Side-chain swaps in a minibinder against a putative transcriptional regulator

The target was a putative transcriptional regulator from Pseudomonadota.

Target sequence: MNKNIDNNAKPCPLATSLSILGDKWTLLIIRDLIQGKRRYGDFASSDENIPTNILANRLKRLLEHELIAKQAYQTRPTRYEYVLTESGCELLPSIQALAKWGNDHFDCKQPPKWFFGLTIKELKNKE

Starting binder sequence: SMKSEIRANFEAAKAVYDDKISILGGRIVEVLGEDDKLYNKLAAEYNKLVAEFRKIEAAYNKAMAQ

Predicted complex (target, then binder):
């Protein structure tokens, strides 16, 4: 079986990641989840003012790729929160690296003091 | 103080609207791509809630600017 022909048709790892994450809004939603936001209204009220059609689309895409999960927190009516999965938490170093690069090269609003020192283990324990 | 009370009332109103928006947003995520008529109805309800809250926020900002 000639696996090299099939393997050459696949996008590289960066292109694969970008097919899921490759827009401004997706990574900002993940940032908000890392910072403890979990409800639709929390994401909608972020400083970047994400439009609701985009927010709904990006949350649905993150659910489909199992980077976040939906969980109930009340039952009358049932209300849902969004939490990072283990796979989603593993994006933390990538978010931190992008934020550090932006902060080093541009004049940026400073993140919380703990943000750059947060570890995947600590983030998974919060979830 | 009057400003402290105005701030507390605003934060209470904000909490109510955030909760309503979160419930409605969850429904919007579920119906997106599945039911266009329901999506459009829910999006209109969402926009109405946002507009209502913006009026409350504007009144708060005006009161706090004095």

Every structure and binding effect described here was predicted by computation, and none was measured.

The first mutant changed binder Ile28 to Met, and the predicted interaction with the target benefited greatly. From the first helix, both side chains only grazed target Tyr40, Thr52 and Ala56. The backbone of binder Glu30 gained a hydrogen bond to target Lys60. Flexible, unbranched Met may have settled more easily against this surface, though the contacts hardly explained so large a gain. This mutant became the baseline, the design on which further swaps were made and judged.

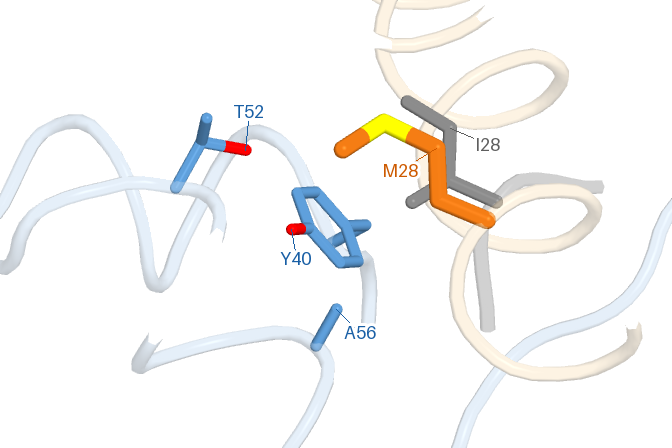
Binder Ile28 to Met, with the old side chain in gray, the new one in orange, and target Tyr40, Thr52 and Ala56 in blue. Dashes in these pictures mark polar contacts in a single prediction; the text goes by what most predictions agree on, which may be fewer bonds.

The next change was Asp19 to Tyr, and the modelled effect was a looser hold on the target. Asp19, in the binder's first helix, had rested against target Arg79 and formed a salt bridge with it. Tyr still touched the arginine, but a neutral ring apparently could not make up for the lost charge pair. Asp19 stayed.

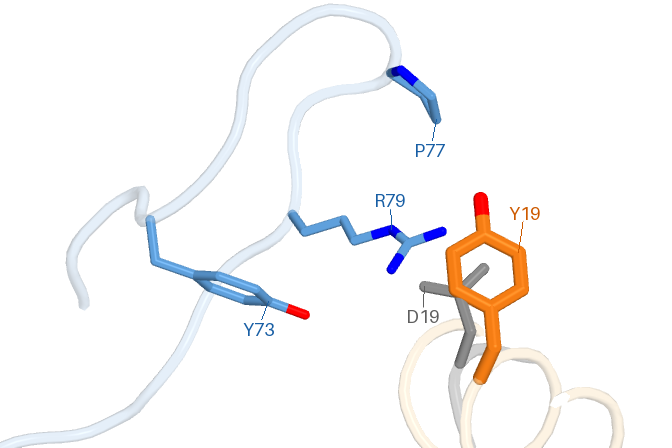
Binder Asp19 to Tyr, with target Tyr73, Pro77 and Arg79.

Phe10 to Tyr was likely a wash for predicted binding. Neither ring made lasting contact with the target from this spot early in the binder's first helix, so the added hydroxyl presumably had nothing there to engage. The baseline was unchanged.

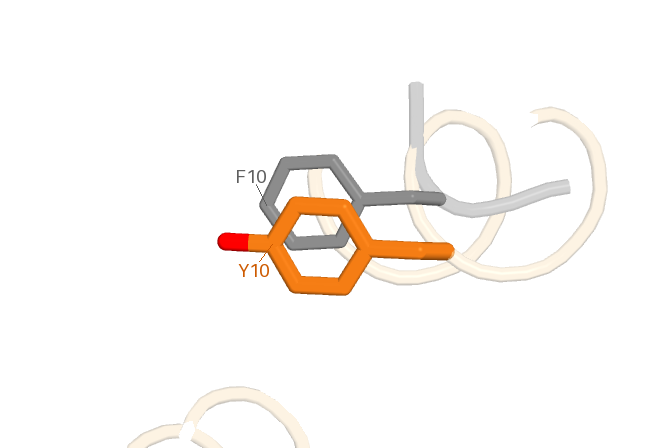
Binder Phe10 to Tyr, with no target residue near enough to draw.

With Tyr39 swapped to Gln, the binder was predicted to bind far less readily. The tyrosine had reached from the second helix to target Ala56, whereas Gln found no stable partner on the target. Binder Met28 gained contact with target Tyr40, but that seemingly could not replace a broad ring covering a small nonpolar side chain. Tyr39 was kept.

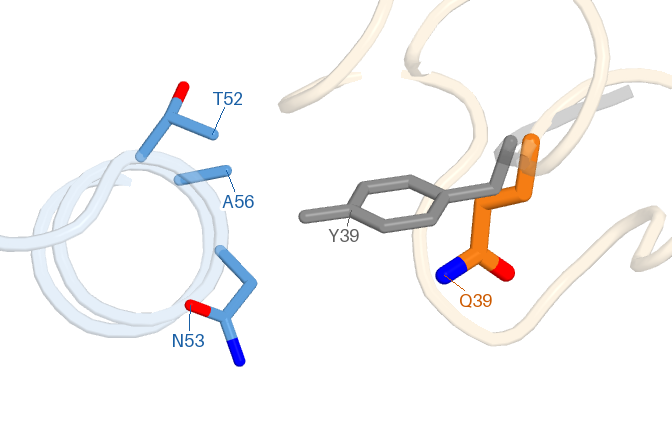
Binder Tyr39 to Gln, near target Thr52, Asn53 and Ala56.

Gly25 to Ser left a much weaker binder in the prediction. Glycine, in the first helix, had only brushed target Tyr40. Ser pressed against that residue, while binder Ser22 lost its hydrogen bond to the backbone of target Gly41. Even a small side chain here probably disturbed the helix's close approach, so the swap was dropped.

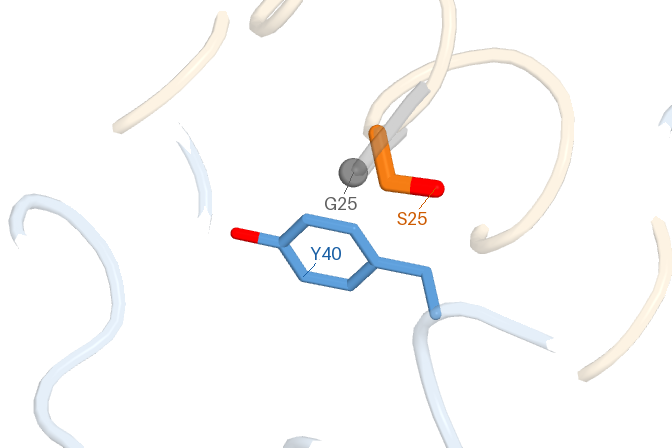
Binder Gly25 to Ser, beside target Tyr40.

When Val29 was changed to Ile, the computed interaction suffered. From the binder's first helix, Val had nestled among target Tyr40, Ala56, Leu59 and Lys60, with its backbone hydrogen bonded to Lys60. Ile kept all of this and also reached target Tyr82, while the backbone bond from binder Glu30 to Lys60 disappeared. The extra carbon may have crowded a site that Val already filled. Val29 remained.

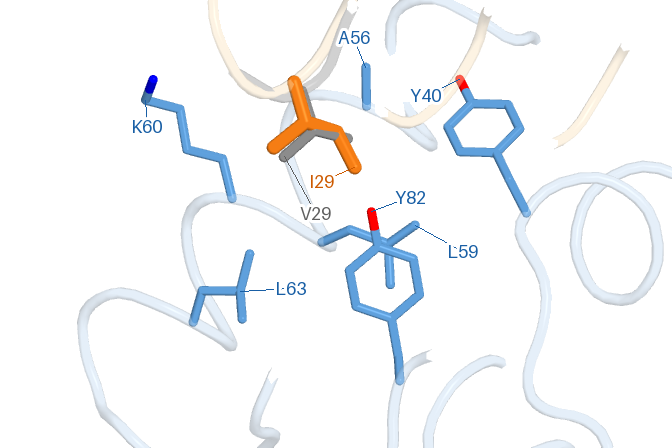
Binder Val29 to Ile, among target Tyr40, Ala56, Leu59, Lys60, Leu63 and Tyr82.

Changing Ser22 to Met made the predicted hold far looser. This serine in the binder's first helix had hydrogen bonded to the backbone of target Gly41. The mutant could not be placed reliably on the target, so its contacts were unknown, but Met has no hydroxyl for that bond and plausibly needed too much room. The baseline kept Ser22.

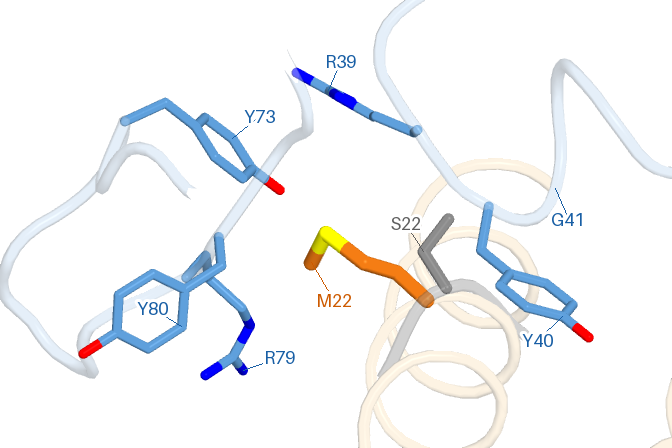
Binder Ser22 to Met, with target Arg39, Tyr40, Gly41, Tyr73, Arg79 and Tyr80.

Asp19 to Trp was likely a setback for modelled binding. Like Tyr, Trp lay against target Arg79 without a salt bridge, and this time binder Ile23 also lost touch with the arginine. A larger ring thus seemed no substitute for the negative charge either, and it was discarded.

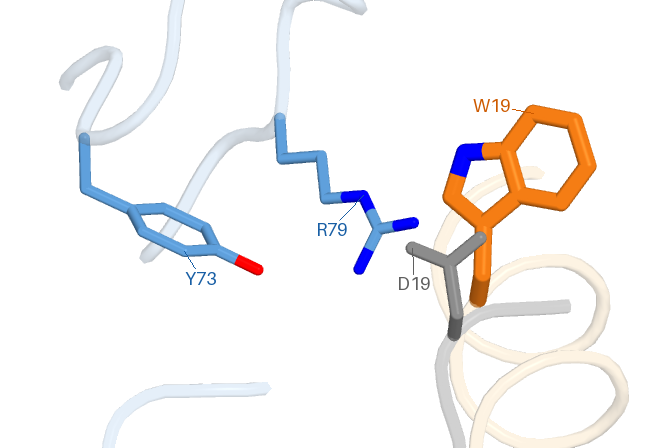
Binder Asp19 to Trp, next to target Tyr73 and Arg79.

Carrying Gly25 to Asp, the binder was expected to engage the target much less readily. Where glycine had skimmed target Tyr40, Asp leaned on it and hydrogen bonded to the backbone of both Tyr40 and Gly41. However, the binder shifted, losing its Asp19 salt bridge to target Arg79, its Ser22 bond to target Gly41 and its Val29 contact with target Tyr40. As with Ser, new local contacts appeared to come at the expense of the wider fit. Gly25 stayed.

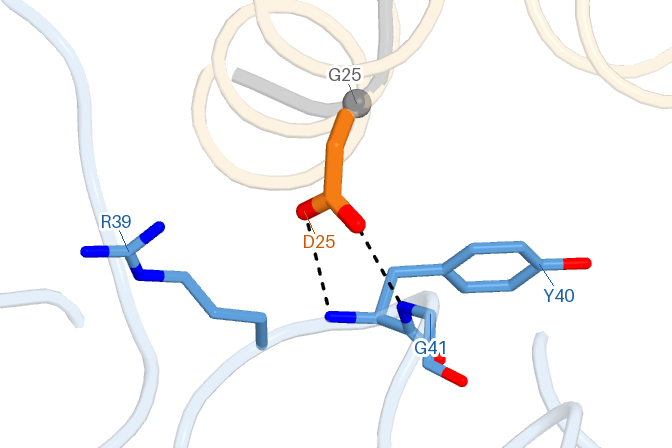
Binder Gly25 to Asp, with the old binder overlaid on the new pose beside target Arg39, Tyr40 and Gly41.

Val29 to Tyr left the design a far weaker predicted binder. No trustworthy bound arrangement emerged to compare with valine's seat among target Tyr40, Ala56, Leu59 and Lys60. Taken with the Ile result, this suggested a site with too little space for a ring. The swap was not kept.

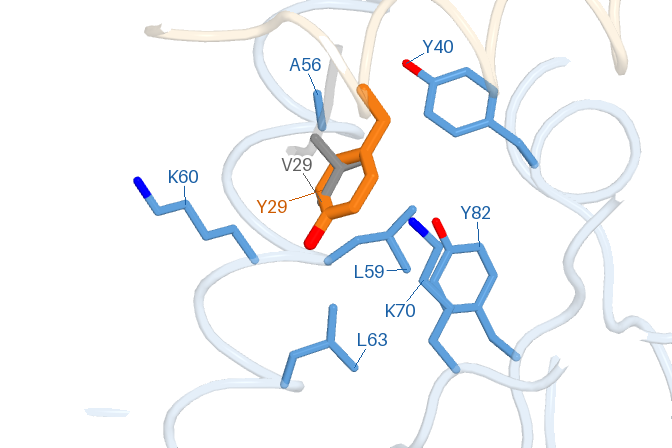
Binder Val29 to Tyr, with target Tyr40, Ala56, Leu59, Lys60, Leu63, Lys70 and Tyr82.

With Asp19 changed to Lys, the modelled interaction suffered badly. The mutant's placement was too uncertain to read contacts from. Still, the swap put a positive charge where the binder had paired with target Arg79, and repulsion would explain why it cost more than the neutral rings had. Asp19 was retained.

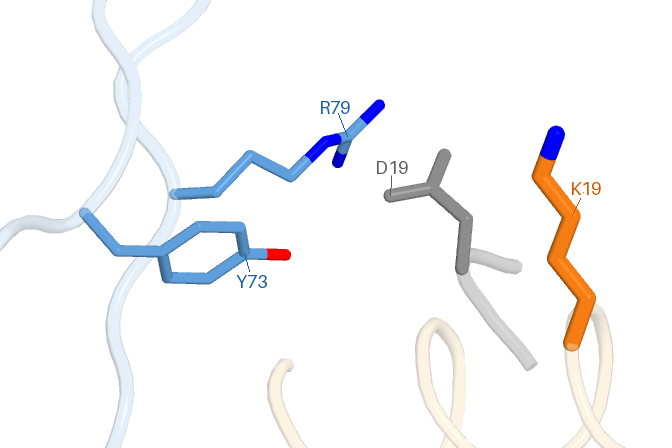
Binder Asp19 to Lys, with target Tyr73 and Arg79.

Swapping Gly26 to Ser made the computed hold neither noticeably tighter nor looser. Glycine had sat just within reach of target Tyr40 and Tyr82, and Ser added only glancing contact with target Lys70 and Tyr80. This spot on the binder's first helix seemed roomier than position 25, but Ser offered no clear gain and was not adopted.

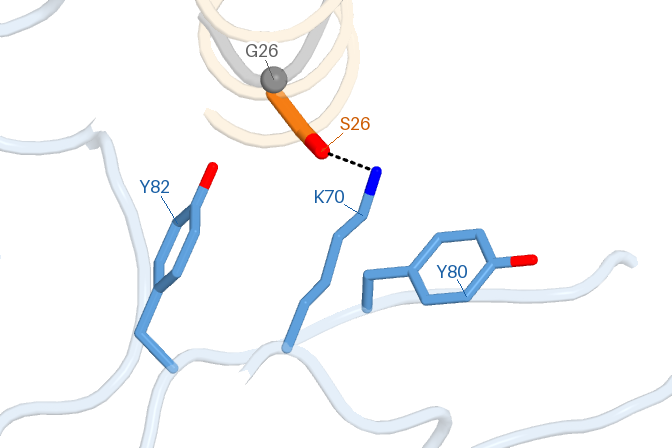
Binder Gly26 to Ser, near target Lys70, Tyr80 and Tyr82.

Asp18 to Leu was likely a large improvement in predicted binding. Asp, in the first helix, had made no consistent contact with the target. Leu settled onto target Gly41, as did binder Ile21, although binder Glu30 lost its backbone bond to target Lys60. A glycine leaves the backbone exposed, and covering it with nonpolar side chains probably paid better than keeping an unpaired charge nearby. This mutant, carrying Leu18 and Met28, became the baseline.

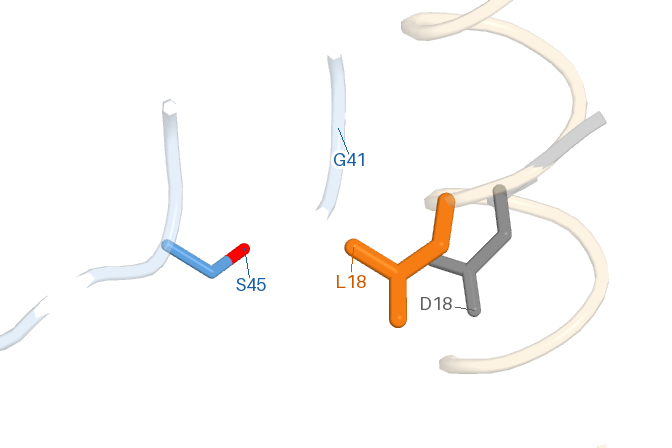
Binder Asp18 to Leu, beside target Gly41 and Ser45.

After Asn9 was swapped to Gly, the binder was predicted to bind about as before. Neither residue kept up any contact with the target. Glycine can destabilize a helix, but no such cost showed at this first-helix position. The baseline kept Asn9.

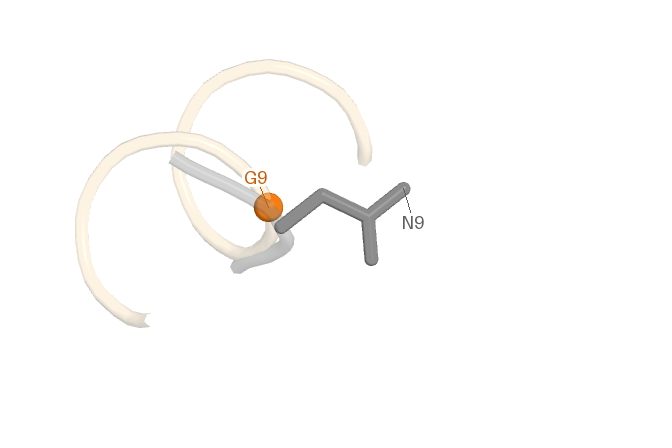
Binder Asn9 to Gly, with no target residue close enough to show.

Tyr46 to Val left a stronger binder in the model. From the second helix, Tyr had touched target Tyr40 and Thr52, while Val touched only Thr52. Elsewhere, binder Leu18 gained contact with target Ser45, binder Ile21 with target Tyr40, and binder Met28 with target Thr52. Binder Val29 gave up its Tyr40 contact and its backbone bond to target Lys60. Removing the bulky ring may have let the helices settle into a better overall fit. Val46 joined the baseline.

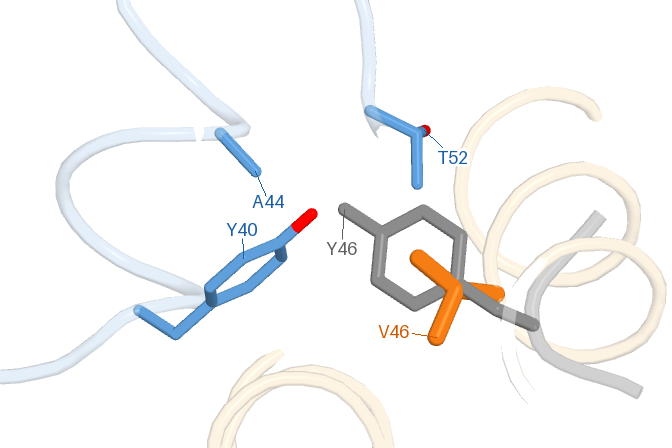
Binder Tyr46 to Val, with target Tyr40, Ala44 and Thr52.

When Glu30 was changed to Asn, the predicted interaction was essentially unaffected. At the end of the binder's first helix, a salt bridge with target Lys70 became a hydrogen bond to the same residue, suggesting that a neutral polar partner was enough. Glu30 stayed.

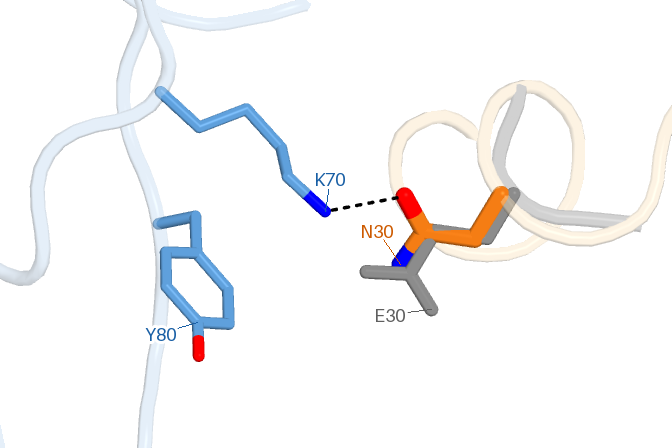
Binder Glu30 to Asn, near target Lys70 and Tyr80.

The best design overall combined Asp18 to Leu, Ile28 to Met and Tyr46 to Val. It was predicted to bind far better than the start, with a confidently modelled interface.

Final binder sequence: SMKSEIRANFEAAKAVYLDKISILGGRMVEVLGEDDKLYNKLAAEVNKLVAEFRKIEAAYNKAMAQ

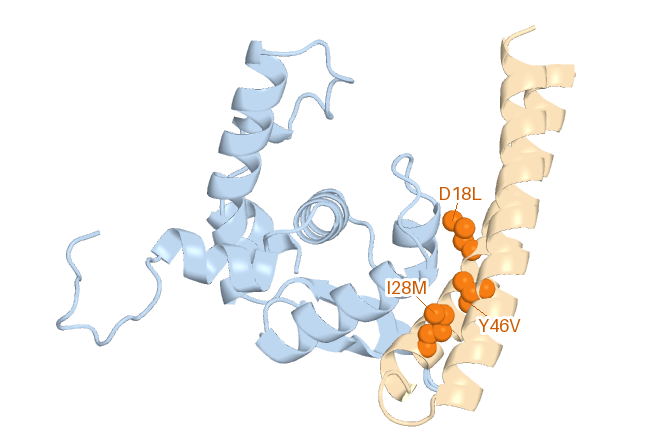
The whole final complex, with the target in pale blue, the binder in pale orange and the side chains that differ from the start as orange spheres.

Against this target, the predictions favored a first helix with well-fitted nonpolar side chains. Binder Leu18 and Ile21 covered the target's Tyr40, Gly41 and Ser45 patch, binder Met28 lay over target Thr52 and Ala56, and binder Val29 met target Ala56, Leu59 and Lys60. They also favored an acid at binder position 19 facing target Arg79, a small hydrogen-bonding Ser at 22 for the backbone of target Gly41, and Gly at 25. On the second helix, they preferred Tyr at 39, which ended up against target Asn53, and a compact Val at 46 beside target Thr52. Binder Ile23, Leu32, Asn47 and Arg54 also contacted the target but were never varied.

The swaps tried at binder positions 9, 10, 26 and 30 mattered little. What the predictions argued against was removing or reversing the charge at 19, trading the ring at 39 for Gln, and adding bulk at 22, 25 or 29, even where the larger residue made new contacts of its own.